Engineer: DndE, a DNA sulfur modification protein from Pseudomonadota, presents nonpolar helical surfaces mixed with charged side chains. How does a minibinder cover the greasy parts while accommodating the charges?

The target sequence is: MTIDNVRVSKQGRDQLSRLKARTGIGQWNILCRWALCISLAEEGNPRAVAGGERPIEMTWRTFGGEYADVYLAMITERCAHDGLELSPSVLSEQLHAHIHRGIGYLAGDPSIKSIDHLIQKALAVSHGDRAPT

The 92-residue starting binder is: MNRLKKIVKKFKKLVKEMRKLNAFPDEEFRKIVLGFFMLIDLVEMLIEMEKKGKDKKDKDEIEKKIEEALDAMEELTDEMEEKLEKKKKKAK

Co-folded model of the target and the binder:
Amino acid sequence: MTIDNVRVSKQGRDQLSRLKARTGIGQWNILCRWALCISLAEEGNPRAVAGGERPIEMTWRTFGGEYADVYLAMITERCAHDGLELSPSVLSEQLHAHIHRGIGYLAGDPSIKSIDHLIQKALAVSHGDRAPT
Amino acid sequence: MNRLKKIVKKFKKLVKEMRKLNAFPDEEFRKIVLGFFMLIDLVEMLIEMEKKGKDKKDKDEIEKKIEEALDAMEELTDEMEEKLEKKKKKAK
Repeated sequence: MTIDNVRVSKQGRDQLSRLKARTGIGQWNILCRWALCISLAEEGNPRAVAGGERPIEMTWRTFGGEYADVYLAMITERCAHDGLELSPSVLSEQLHAHIHRGIGYLAGDPSIKSIDHLIQKALAVSHGDRAPT
Repeated sequence: MNRLKKIVKKFKKLVKEMRKLNAFPDEEFRKIVLGFFMLIDLVEMLIEMEKKGKDKKDKDEIEKKIEEALDAMEELTDEMEEKLEKKKKKAK
């Protein structure tokens, strides 16, 4: 079971650029992994990503880095929980939908201004007792 | 960094236990895993920033942030371990 590439829409790239300016994080793979995690913590199925240009593309290995197997397991388990087919095409579609939803959540969160805010954000994801911000 | 690797090694063992107990449908366990791996990204990025630091004050401040993030990762590891023990007792 593999996903070959992670591709980000033009809108997603613009949102990531704003996040880079706000956070100082210049690595697209880090921001996309954070986006995935944020979206996987949220209820509801993400929307399909609209067709169009994909100006950011990275290999699965670049996206997941040392822990690519963990991210694959997490999206696979979310799809199973959601009652979806575990085919490569469905896993890839869901991965991209979650990443793009998470990019939107991060870009729209005005509280994310520094590294200190990111530590608190990650803990909030784990504890689930804070409003999404 | 040896501290990061030790924490991650322990947490990955706990994740394997979580999956064996079929605990993943429980959002409490899933959310701990998600936050933990978000913190790994922060620690790795902070380590890179420390290497690029211009003076010792900047490096010292970054090291404090690294320790804070590692402490948070240990907190999540302890929480995971406690929840797994509770689930094992319930299964008896």

Analyst: It begins by laying its second and third helices against the target. Every structure and binding outcome here is computed, and none comes from measurement.

Engineer: Binder Met38, in helix 2, touches target Trp34, Cys37, Ile38, Ala122 and Val125. What does Met38 to Phe do?

Analyst: Predicted binding is much weaker. The ring reaches target Lys121 but leaves Cys37 and Val125, and binder Lys31 and Gly35 lose backbone hydrogen bonds to target Ser126. A rigid ring probably fits poorly where flexible methionine can settle.

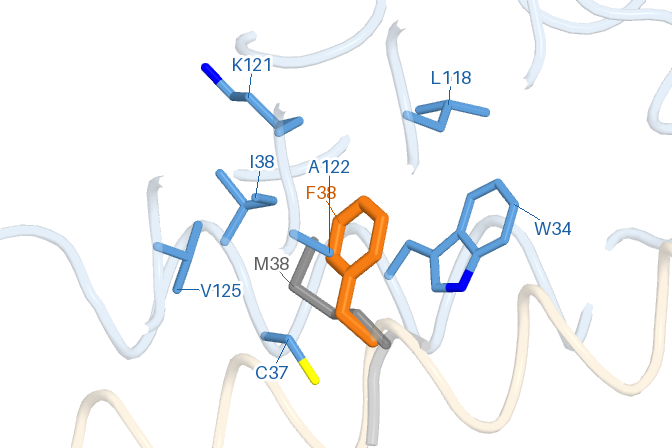
Met38 to Phe beside target Trp34, Ile38 and Ala122, with the old side chain gray, the new one orange and target residues blue. Dashes in these pictures mark polar contacts in a single prediction; only those that persist from model to model count as bonds in the text.

Engineer: What about Lys64 to Arg, at a helix 3 position with no stable target contact?

Analyst: The modelled interaction is essentially unchanged. Arginine keeps the charge and likewise finds no lasting partner, so the starting design remains the current lead.

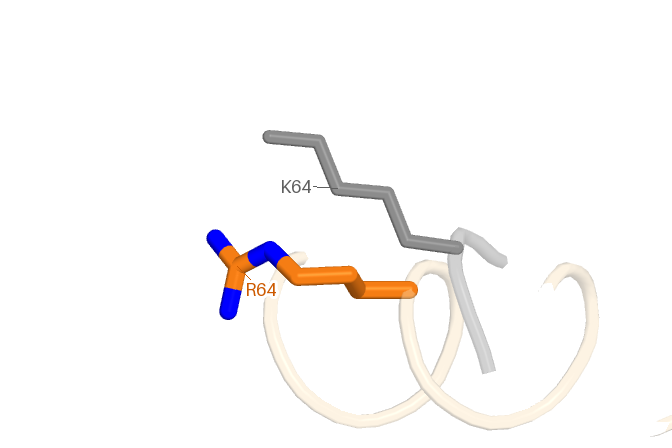
Lys64 to Arg, with no target residue near enough to show.

Engineer: Its neighbour forms a salt bridge with target Asp116. How does Lys65 to Gln fare?

Analyst: This variant outperforms the start in silico and becomes the current lead. Glutamine rests against target Ile115, which binder Met45 releases, while binder Phe24 gains target Met74 and binder Lys31 gains target Ala41. That repacking may outweigh the lost salt bridge.

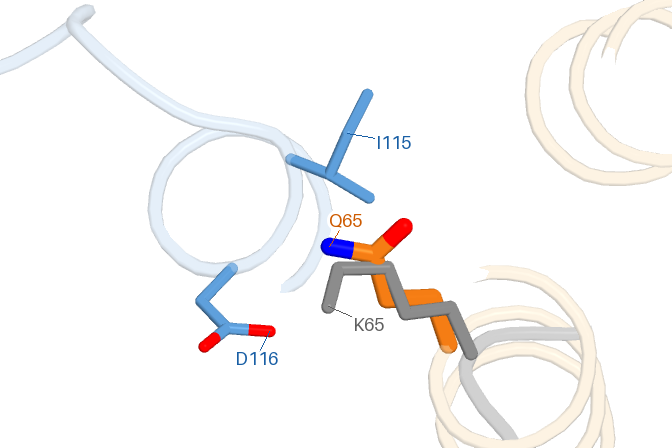
Lys65 to Gln near target Ile115 and Asp116.

Engineer: In helix 2, Leu34 touches target Cys37, Leu40, Ala41, Met74 and Val125, while binder Ile40 meets target Tyr67. What follows from Leu34 to Asp with Ile40 to Val?

Analyst: The modelled interaction gets far weaker. Of leucine's partners, Asp34 keeps only Met74, whereas Val40 still meets Tyr67. Burying a carboxylate among nonpolar groups is the likely cost, though the two mutations are not separated.

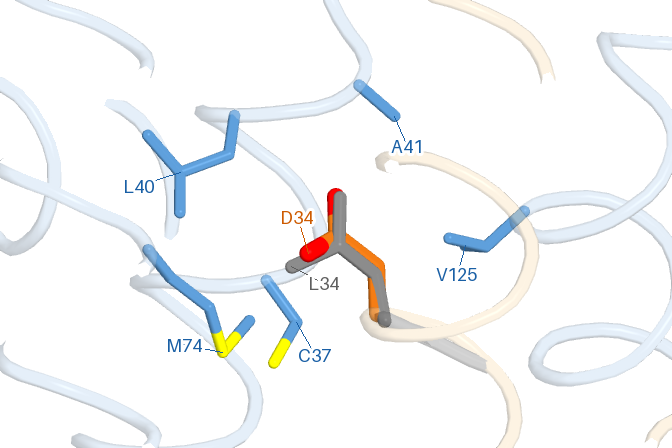
Leu34 to Asp among target Cys37, Leu40, Ala41, Met74 and Val125.

Engineer: Phe24, in a binder loop, lies against target Ala73, Met74 and Glu77. And Phe24 to Tyr?

Analyst: Predicted binding stays about level, and phenylalanine is retained. Tyrosine holds only Glu77, but binder Phe37 picks up target Met74, perhaps compensating.

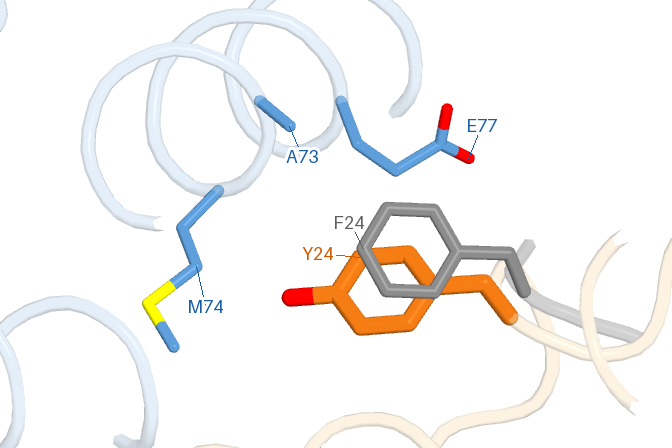
Phe24 to Tyr beside target Ala73, Met74 and Glu77.

Engineer: Leu42 in helix 2 contacts target Ile115, Leu118 and Ile119. What happens with Leu42 to Met?

Analyst: It is predicted to impair binding. Methionine trades target Ile119 for Trp34, and binder Ile32 loses its backbone hydrogen bond to target Ser126. Both side chains are nonpolar, so leucine's branched shape may be what matters.

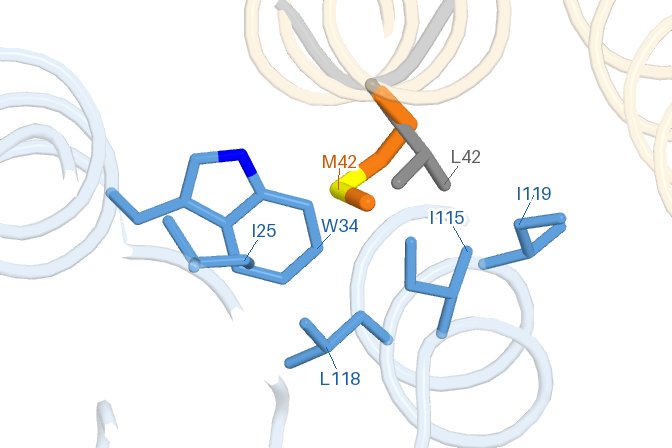
Leu42 to Met near target Trp34, Ile115, Leu118 and Ile119.

Engineer: One turn along, Met45 touches target Ile25. How about Met45 to Val?

Analyst: Predicted binding is stronger, so Val45 joins Gln65 in the current lead. Valine touches target Ile30 as well as Ile25, and binder Met49 now reaches target Gly24 and Ile115. The shorter side chain plausibly lets this end of the helix sit more snugly.

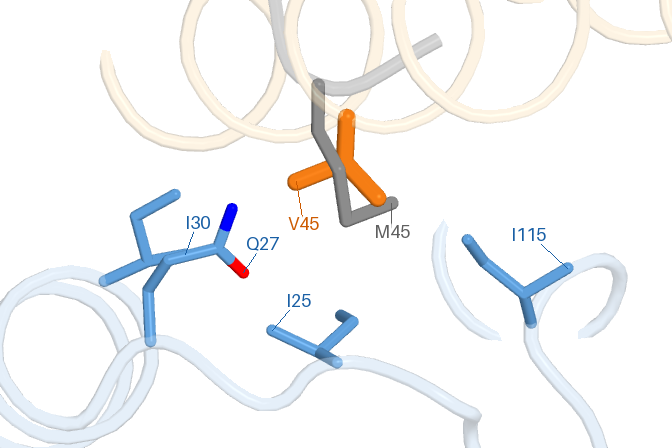
Met45 to Val with target Ile25, Gln27, Ile30 and Ile115.

Engineer: Glu79 in helix 3 hydrogen-bonds to target His127. What does Glu79 to Phe change?

Analyst: Very little in silico, and it is not adopted. The ring leans on His127 while binder Glu75 takes over the hydrogen bonding, which may make it an even exchange.

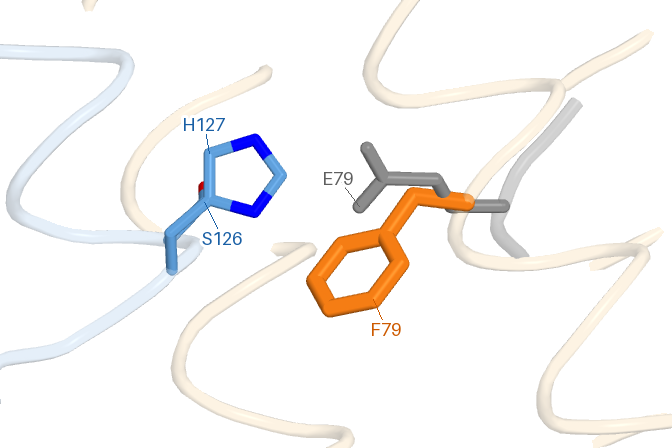
Glu79 to Phe beside target Ser126 and His127.

Engineer: Binder Lys31 touches target Ala41 and Ser126, with a backbone hydrogen bond to the latter. Binder Leu34 touches target Cys37, Leu40, Ala41 and Met74. What about Lys31 to Ala plus Leu34 to Glu?

Analyst: The pair underperforms the current lead in silico. Ala31 merely touches Ser126, and Glu34 keeps only Cys37 and Met74. An acid in this nonpolar patch is again a suspect, but losing the lysine's contacts could also contribute.

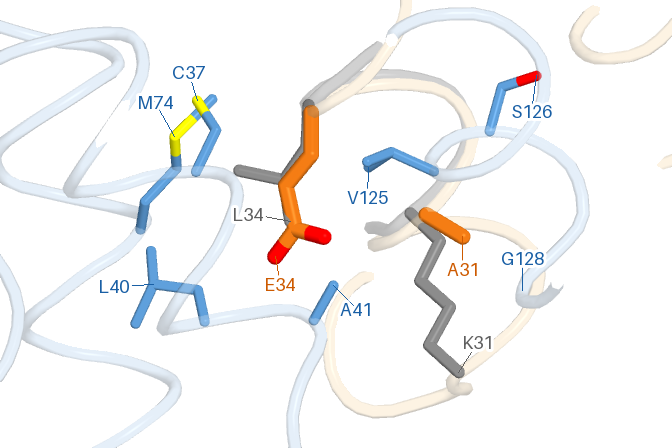
Lys31 to Ala and Leu34 to Glu near target Cys37, Ala41, Met74 and Ser126.

Engineer: Glu79 to Lys reverses the charge on the binder residue bonded to target His127. What is the result?

Analyst: The modelled interaction holds steady, and the current lead stands. Lysine only grazes target Ser126 and His127, suggesting that the glutamate's hydrogen bond is dispensable.

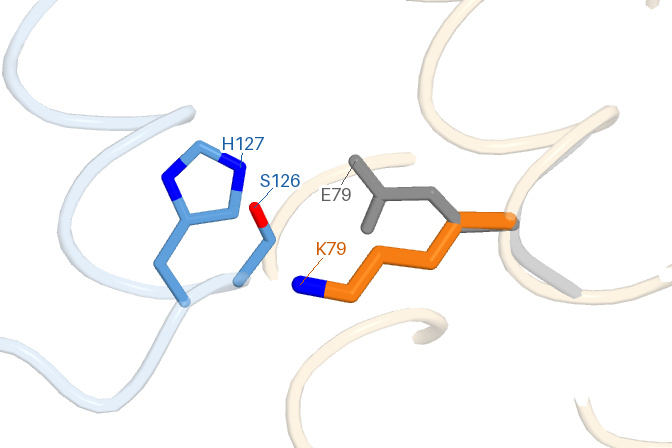
Glu79 to Lys beside target Ser126 and His127.

Engineer: With Val45 present, binder Leu42 touches target Trp34, Ile115, Leu118 and Ile119. How does Leu42 to Met do in this setting?

Analyst: Predicted binding is weaker again. This time methionine keeps Ile119 but loses Trp34. In neither setting does it cover both, consistent with leucine fitting this spot better.

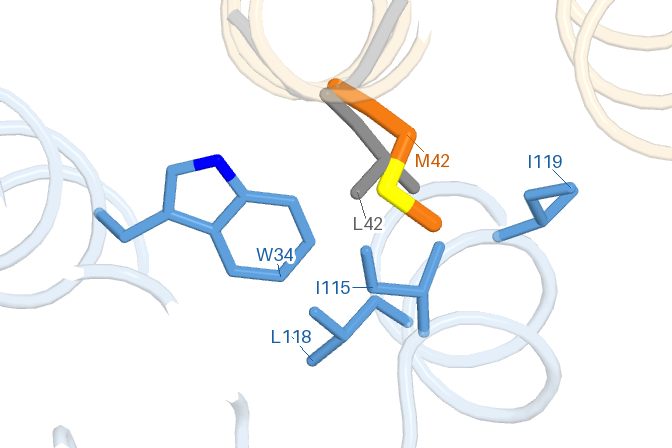
Leu42 to Met among target Trp34, Ile115, Leu118 and Ile119.

Engineer: Binder loop residue Pro25 rests on target Glu77, and binder Ile40 on target Tyr67. What comes of Pro25 to Glu with Ile40 to Leu?

Analyst: Together they are predicted to improve binding, and both enter the current lead. Leu40 keeps Tyr67, which binder Phe11 now touches too. Binder Lys12 gains a salt bridge with target Glu66, and binder Phe24 exchanges target Glu77 for Val70. Glu25 sits near the like charge of Glu77, so the benefit may come from better engagement of helix 1, but neither mutation can be credited alone.

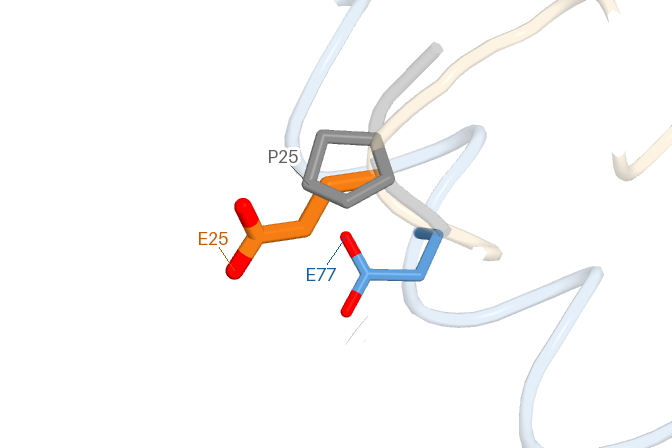
Pro25 to Glu next to target Glu77.

Engineer: Val33 in helix 2 contacts target Met74. And Val33 to Pro?

Analyst: The modelled interaction gets weaker. Proline scarcely reaches Met74 and, lacking a backbone amide hydrogen, may also disturb the helix.

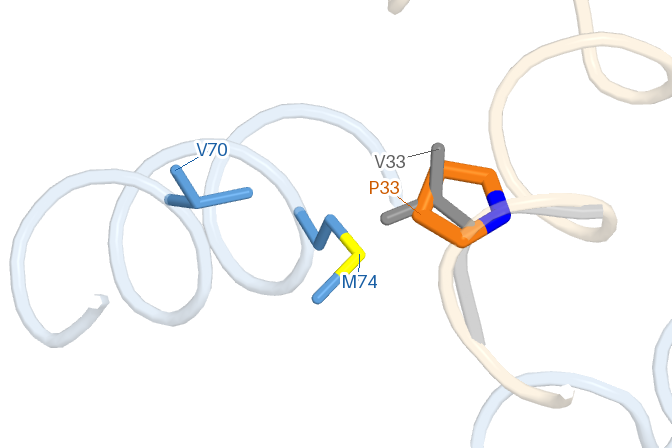
Val33 to Pro near target Val70 and Met74.

Engineer: Leu76 in helix 3 lies against target Leu123 and Ser126. What does Leu76 to His do?

Analyst: It performs comparably in silico and is not kept. Histidine leaves Leu123 and hydrogen-bonds to Ser126, while binder Lys31, Ile32 and Gly35 lose their backbone bonds to that serine. Binder Glu68 gains target Ile119, so gains and losses may cancel.

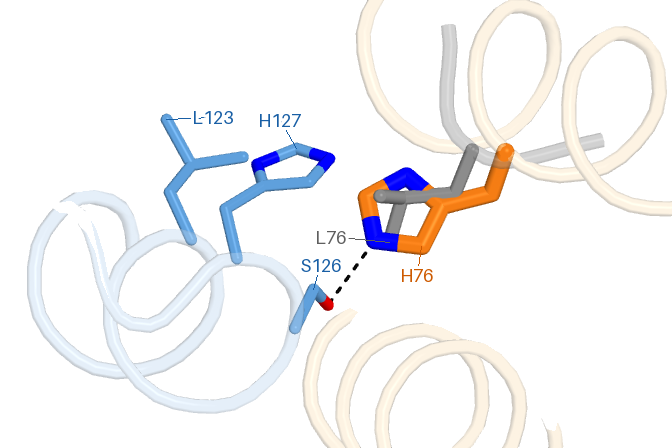
Leu76 to His with target Leu123, Ser126 and His127.

Engineer: Glu17 in helix 1 has no lasting target partner. How about Glu17 to Gln?

Analyst: Predicted binding is much the same, presumably because glutamine has none either. Glu17 stays.

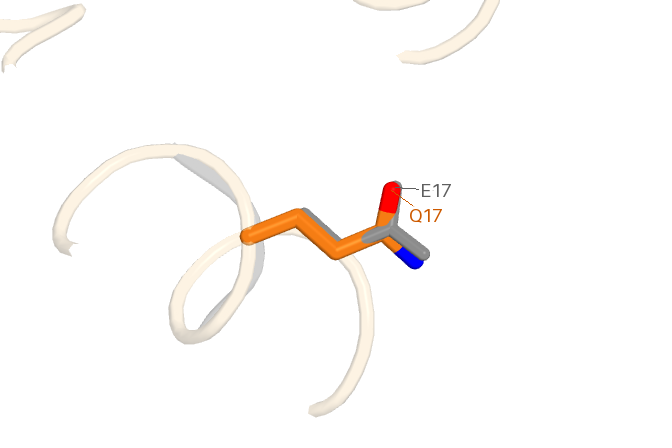
Glu17 to Gln, with no target residue close enough to appear.

Engineer: Binder Ile32 makes a backbone hydrogen bond to target Ser126. What happens with Ile32 to Leu?

Analyst: The variant roughly ties in silico, leaving the current lead in place. Leucine makes the same bond, as one would expect of a main-chain contact.

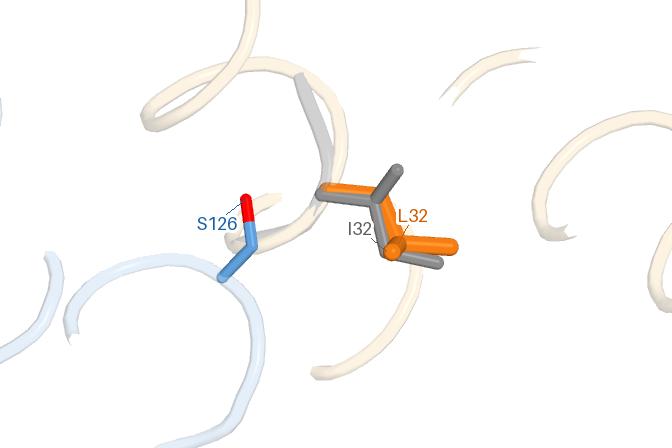
Ile32 to Leu beside target Ser126.

Engineer: Glu75 in helix 3 brushes target Leu123 and His127. And Glu75 to Val?

Analyst: There is no clear shift in predicted binding, so it is not carried forward. Valine makes no stable contact, and there was probably little to lose.

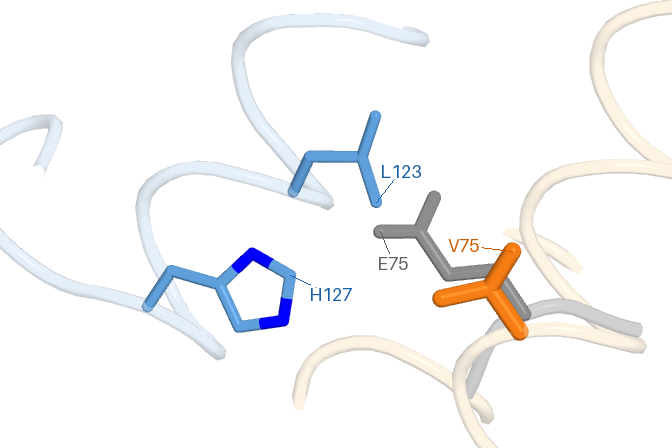
Glu75 to Val near target Leu123 and His127.

Engineer: Arg19 in helix 1 skims target Asp69, Val70 and Ala73. What does Arg19 to Glu do?

Analyst: The modelled interaction is about as strong as before, and arginine stays. Glutamate has no persistent partner, so the position seems too peripheral for its charge to matter much.

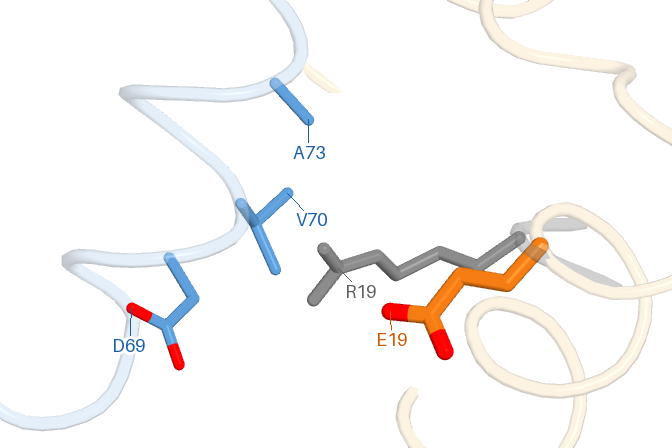
Arg19 to Glu near target Asp69, Val70 and Ala73.

Engineer: Which design comes out best overall?

Analyst: The one carrying Pro25 to Glu, Ile40 to Leu, Met45 to Val and Lys65 to Gln. Its predicted binding is far stronger than the starting design's, and its interface is modelled with confidence.

Its sequence is: MNRLKKIVKKFKKLVKEMRKLNAFEDEEFRKIVLGFFMLLDLVEVLIEMEKKGKDKKDKDEIEKQIEEALDAMEELTDEMEEKLEKKKKKAK

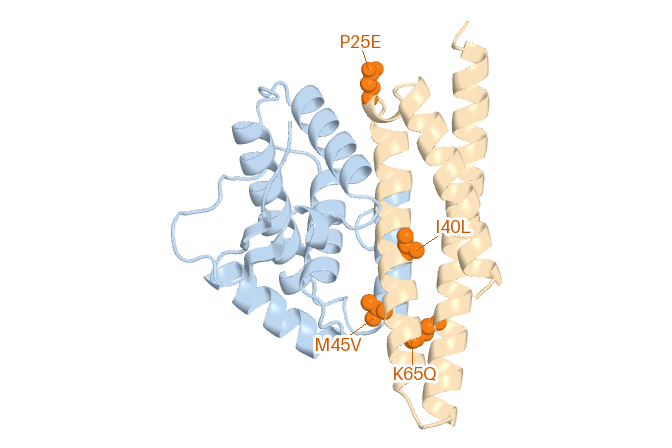
The whole final complex, with the target pale blue, the binder pale orange and side chains that differ from the start as orange spheres.

Engineer: So what does this target want from a binder?

Analyst: The predictions favor a closely fitted nonpolar face on helix 2. That means Leu34 against target Cys37, Leu40, Ala41 and Met74, flexible Met38 between target Trp34 and Val125, branched Leu42 against target Trp34 and Ile119, and compact Val45 against target Ile25 and Ile30.

Alongside, binder Phe11, Phe24, Phe37 and Leu40 cover the target stretch from Tyr67 to Met74. Binder Asp41 and Lys12 pair with target Arg33 and Glu66 respectively, and the helix 2 backbone bonds to target Ser126. Peripheral binder positions such as 17, 19, 64, 75 and 79 tolerate the mutations tried.

On the binder, the predictions argue against phenylalanine at 38, methionine at 42 and proline at 33. They probably disfavor an acid at 34 too, although that evidence comes only from paired mutations.